The target is the multi-sensor signal transduction histidine kinase of Candidatus Puniceispirillum marinum, possibly a single domain of it.

Target sequence: MTQLCWSFRQVHMMASQQNPKLRFAAIAANLAPARNAVRHYMARNGWQDMEMDVSIALGEVLQNIVRHGFTAHDKSGHFVLYLKATDLRLYIEVVDNALPSDPATWTSAGKPLHEGGHGLRLIKSIAHKVDFIPLKTGNKVCLYFWKR

Starting minibinder sequence: NKPPGAHFLTVDIGDSRLWVTFRRDSPDTVTVEIDVETAEGSDLATMTGPAEDLSPVRRYVRRNLTPEQARKALAFIEEAA

The predicted pose of the binder on its target:
Amino acid sequence: MTQLCWSFRQVHMMASQQNPKLRFAAIAANLAPARNAVRHYMARNGWQDMEMDVSIALGEVLQNIVRHGFTAHDKSGHFVLYLKATDLRLYIEVVDNALPSDPATWTSAGKPLHEGGHGLRLIKSIAHKVDFIPLKTGNKVCLYFWKR
Amino acid sequence: NKPPGAHFLTVDIGDSRLWVTFRRDSPDTVTVEIDVETAEGSDLATMTGPAEDLSPVRRYVRRNLTPEQARKALAFIEEAA
């Protein structure tokens, strides 16, 4: 009790330095580069121990966008990653311009699968919190991770 | 998969986003992060101290956040504690 005091630390950061925003064409070839960019961000910010888990959860989200977010001939699709890490929390936001979807129908990798679709379940088993937010012109997925 | 003892608030207020994390590190110790993010950047405060006396956290909130941000943060901290 008597030896326990409040400690205080404060950091102010410019938006470009604190909140990287990364844009990718929504094609299969960009899934690995997108995951790698997040992995490098995590390593620089002290989150390297969660790299595999985050890569798996993010991979499921991105695969949903690429596989199911656009018609077969739509080549204008994009997604943007917004990354924010603190000592306690890692936040990854994925915004796309795919067809809007109802979160209630996201049962596995963004499509309803009979038996064996595990993408949404997998994401929820890895991330501390997941928000699915339909937008007027796309979708937003927010992934939250807590350092033990 | 969720860590025990941690609570999160994220809320948009005007043109800002308020982030509050409350983690009970032990029966005696908590860590609170308060982050106010705008288009220009963010201001992250991290406070660690005795769980029995959150007065310094509440004082920081009242003095440094807007009235609406403070109301949201204080309500959240009350629920998390």

All structures and binding effects described here are computed, and none has been measured.

What do the binder mutations L44M and T48H do?

Prediction: They boost binding and are carried forward. Both lie in the fourth strand, which pairs with a target strand, and they keep their backbone hydrogen bonds to target V11 and S7. M44 rests against target T86, as leucine did. Farther away, binder F8 gains target K129 and Y144, and binder T10 bonds to Y144. These gains may explain the result, but cannot be assigned to either mutation.

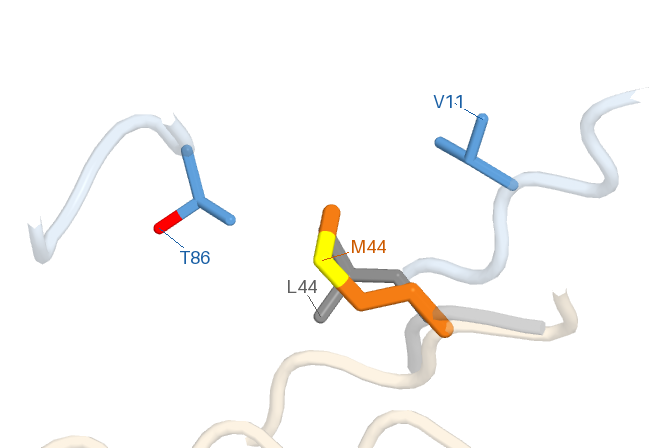
L44M beside target V11 and T86, with the old side chain gray, the new one orange and target residues blue. Dashes in these pictures mark polar contacts in a single prediction; the text counts only contacts that most of the models share.

How does a mutant with P3K and V30Y compare?

Prediction: It is inferior by the score to the best design so far. The loop proline lay against target W146 and bonded to it through the backbone, while lysine finds no lasting partner. In the third strand, valine packed against target W6, which tyrosine only grazes. Loosening either tryptophan contact could be costly.

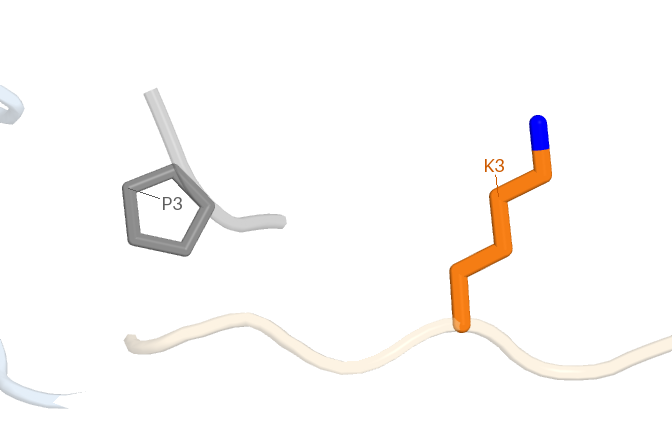
P3K, with the old binder laid onto the new pose and no target residue near enough to draw.

What happens with D35W and T46K?

Prediction: Binding is greatly diminished, and the mutant cannot be placed reliably on the target. D35W removes a third-strand salt bridge to target K84. Position 46 paired with the backbone of target R9, so a lysine there may face charge repulsion.

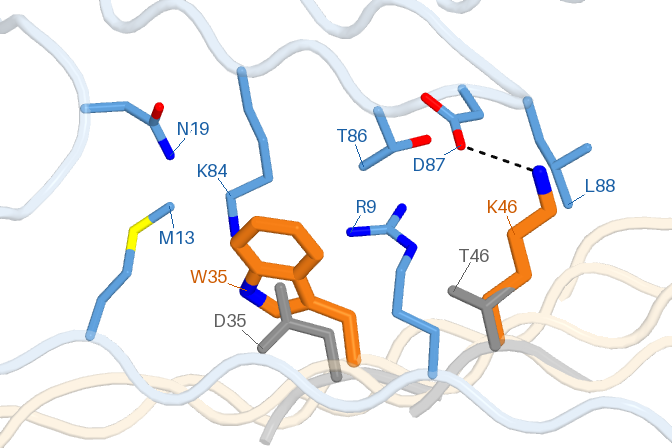
T46K and D35W, with target residues including R9, K84 and T86.

What about R23A with E33D?

Prediction: The pair is deleterious. From the second strand, R23 lay against target L88 and W146 and bonded to the backbone of K147; alanine merely brushes target R89. In the third strand, the shorter D33 keeps a salt bridge to R89 but loses target T86 and L88. Side-chain reach seems to matter here.

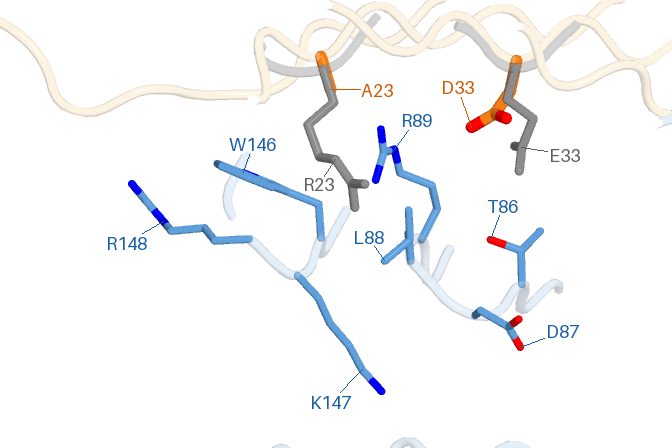
E33D and R23A near target T86, L88, R89, W146 and K147.

How do P4D and W19H fare?

Prediction: Together they diminish binding. Loop position 4 gives up only a faint contact with target W146. In the second strand, histidine retains target K84, R89 and Y91 and adds a hydrogen bond to R89, but loses Y82. A small polar ring may cover this patch less well than tryptophan.

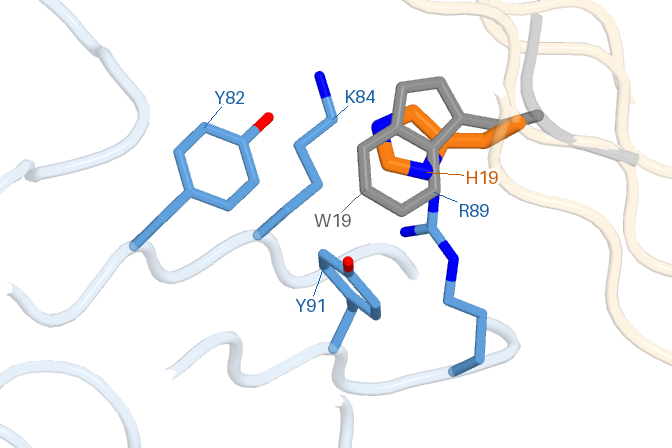
W19H with target Y82, K84, R89 and Y91.

What is the effect of T21Q and A39L?

Prediction: It is strongly deleterious, leaving no dependable pose. T21, in the second strand, packed against target L88, while the loop residue A39 hardly reached target A15. Both replacements are larger, so crowding is possible, though the contacts cannot confirm it.

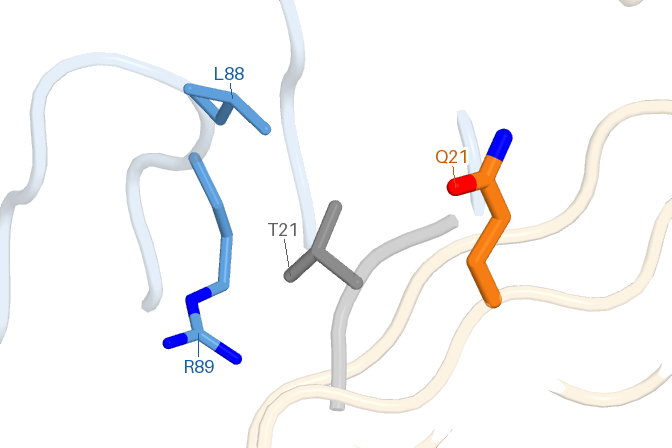
T21Q laid onto the earlier design's pose, near target L88 and R89.

And T46E combined with H48M?

Prediction: This mutant is far inferior by the score, and its placement is uncertain. Both positions made backbone bonds with the target strand, at R9 and S7. Mutants carrying either charge at 46 have now done badly, so threonine's preference for strands may matter more than charge, though neither mutation was tested alone.

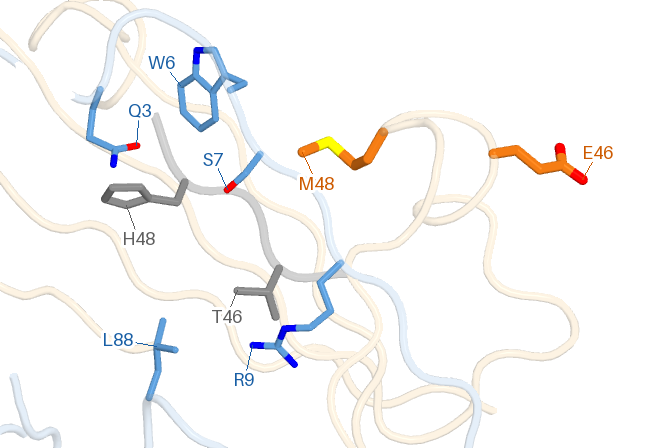
H48M and T46E laid onto the earlier design's pose, near target W6, S7 and R9.

What follows from W19F and T29V?

Prediction: The pair is beneficial and joins the best design so far. Phenylalanine gives up target Y82 but still covers K84, R89 and Y91. In the third strand, valine finds a hydrophobic contact with target L4, where threonine had no steady partner. Binder T21 and D35 also engage target R89, perhaps because the smaller ring leaves room.

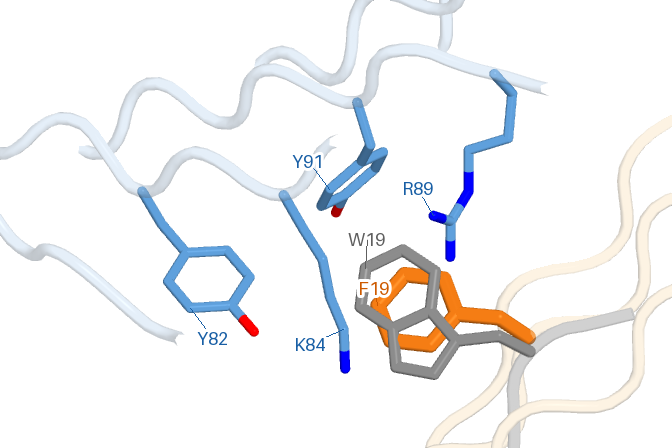
W19F among target Y82, K84, R89 and Y91.

What do F19Y and Y60R change?

Prediction: They are about neutral and are not kept. Y19 meets the same target residues as phenylalanine. In the helix, R60 preserves tyrosine's packing against target F8 and its hydrogen bond to Q10. Binder E33 and D35 lose their salt bridges to target R89, with little apparent net cost.

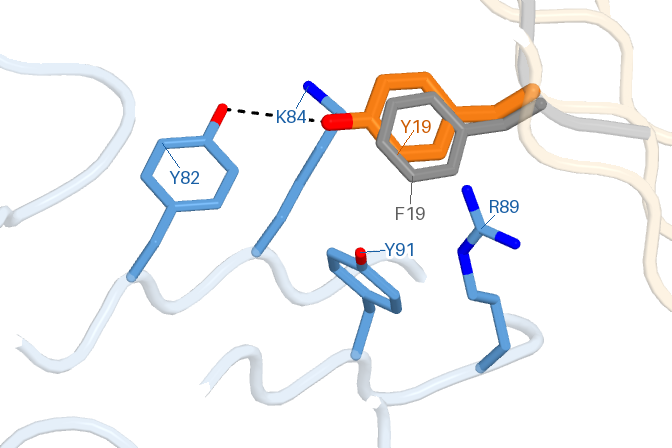
F19Y beside target Y82, K84, R89 and Y91.

What comes of H7D and M44L?

Prediction: Binding gets a boost, and both mutations are retained. Neither residue at position 7, in the first strand, has a steady target contact. The restored L44 meets target V11 and T86 just as methionine did. Elsewhere, binder E33 gains target L88 and binder S42 gains K84, while other contacts lapse. The contacts give no clear explanation.

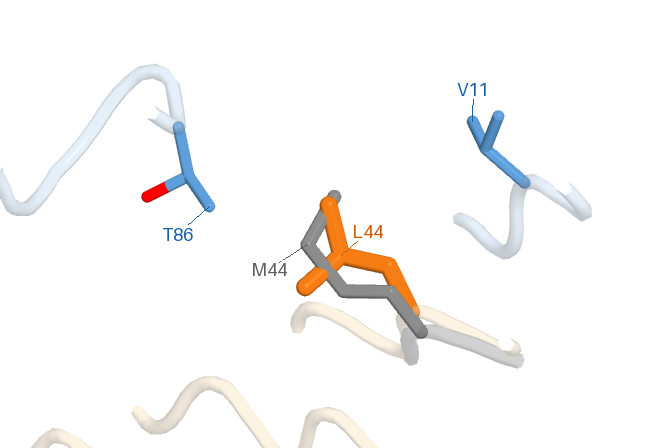
M44L next to target V11 and T86.

How does the binder respond to F8V and P56R?

Prediction: The mutant is inferior by the score. In the first strand, valine retains target K129, Y144 and W146 but no longer reaches R89. The helix residue R56 contacts target W6, as proline did. Losing the broad aromatic ring may outweigh a new salt bridge between binder D7 and target K129.

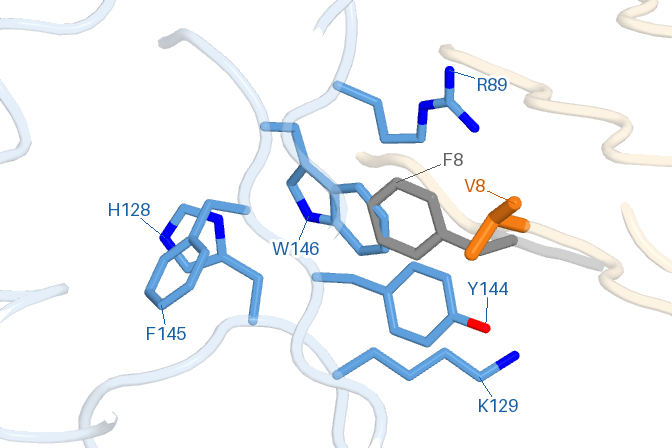
F8V with target R89, K129, Y144 and W146.

What if F19I is paired with R23W?

Prediction: Binding is sharply diminished. Isoleucine loses target K84 and Y91 and scarcely meets R89, suggesting that this patch prefers a flat ring. W23 keeps target W146 but gives up L88, R148 and the backbone bond to K147. Binder T31 and E33 also lose target L88.

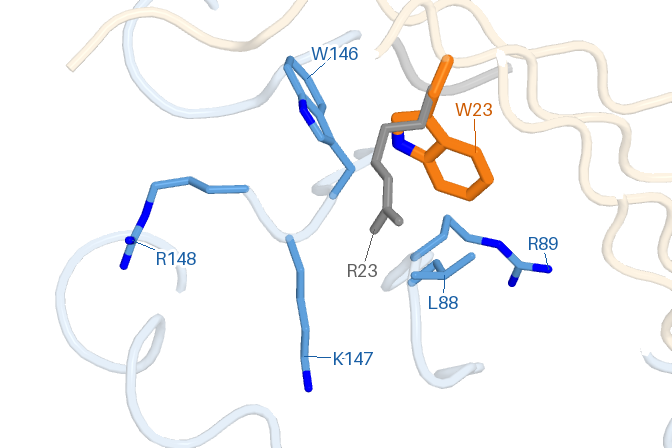
R23W near target L88, W146, K147 and R148.

Where do F8L and G49E lead?

Prediction: They are highly deleterious, and no trustworthy pose emerges. Binder F8 had packed among target R89, K129, Y144 and W146, and leucine, like valine, may fill that space poorly. G49E also puts a charged side chain into the fourth strand, where glycine just skimmed target C5 and W6.

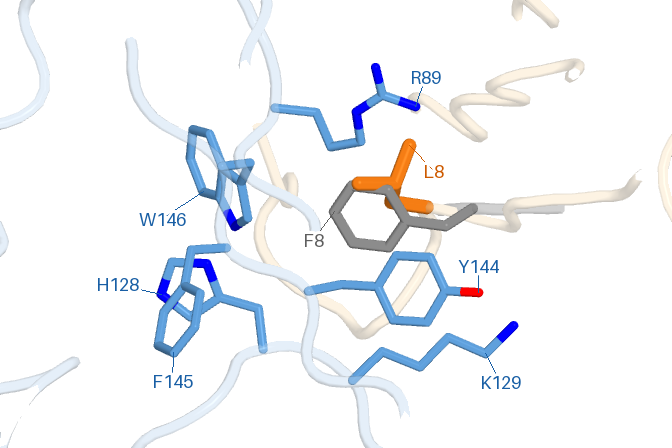
F8L laid onto the earlier design's pose, among target R89, K129, Y144 and W146.

How does the combination of A6L and E37Q perform?

Prediction: It is much inferior by the score. In the third strand, glutamine keeps the hydrogen bond to target Y82 but lacks the charge for a salt bridge to K84. L6 still meets target W146, yet its bulk may shift the first strand: binder F8 loses target R89, Y144 and its backbone bond to K129.

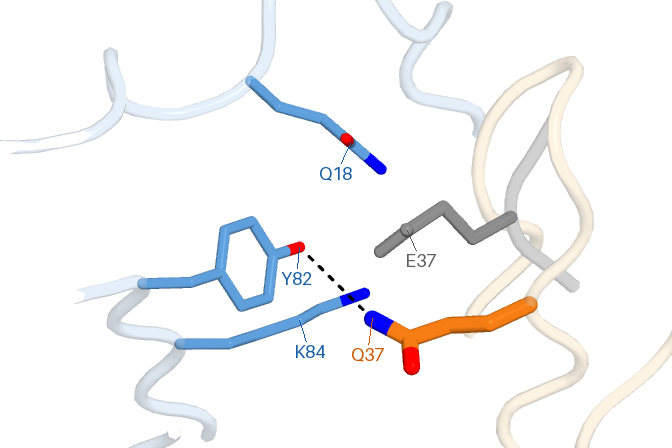
E37Q with target Q18, Y82 and K84.

What does D35W do alongside G41T?

Prediction: The pair greatly diminishes binding. Tryptophan lies against target K84 and T86 but forfeits the salt bridges to K84 and R89. In the fourth strand, threonine contacts target H12, whereas glycine skimmed M13 to A15 and Q18. Both D35W mutants do badly, which suggests that packing cannot replace this charge.

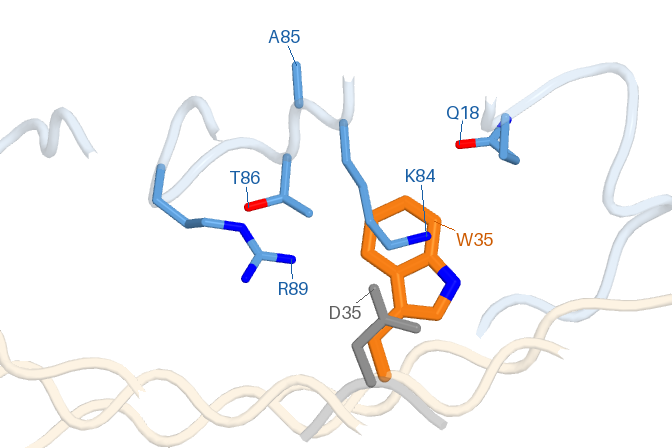
D35W near target K84, T86 and R89.

What is the result of E37F and D43F?

Prediction: They are severely deleterious, with no reliable bound arrangement. E37 had bonded to target Y82 and K84, and D43, in the fourth strand, to target H12. Phenylalanine can make none of these side-chain bonds and is probably ill suited to this polar surface.

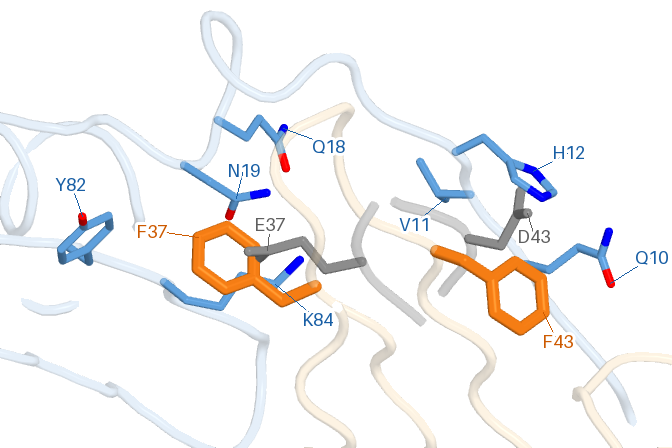
D43F and E37F, with target residues including H12, Y82 and K84.

The best design overall carries H7D, W19F, T29V and T48H. It has a confidently modelled interface and is far superior to the start by the score.

Final sequence: NKPPGADFLTVDIGDSRLFVTFRRDSPDVVTVEIDVETAEGSDLATMHGPAEDLSPVRRYVRRNLTPEQARKALAFIEEAA

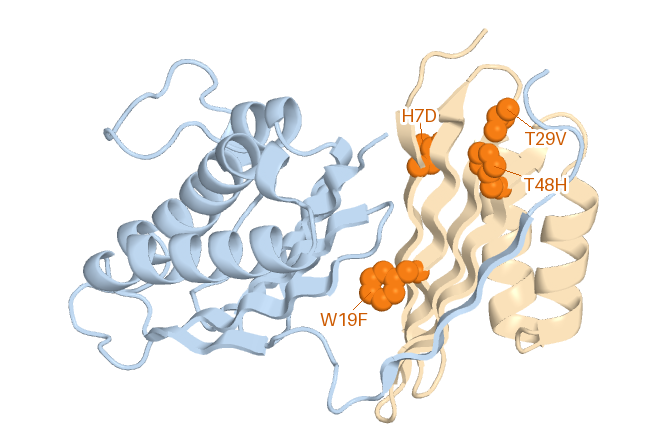
The final complex, with the target pale blue, the binder pale orange and side chains that differ from the start as orange spheres.

What does this target want from a binder?

Because the mutations came in pairs, lessons about single positions are inferences. The predictions favor a strand, binder positions 42 to 48, whose backbone pairs with target S7 to M13, with threonine retained at 46. Binder V30, M47, P50, L54, P56 and V57 supply nonpolar packing around target W6. Phenylalanine suits binder position 8, against target Y144 and W146, and phenylalanine or tyrosine suits 19, over target K84, R89 and Y91.

The predictions also favor acidic residues at binder positions 35 and 37, facing target K84 and R89, and the long side chains of R23 and E33 around target L88. They disfavor aliphatic replacements for the rings at 8 and 19, aromatic replacements for the acids at 35, 37 and 43, and added bulk at small positions such as 6, 21, 41 and 49.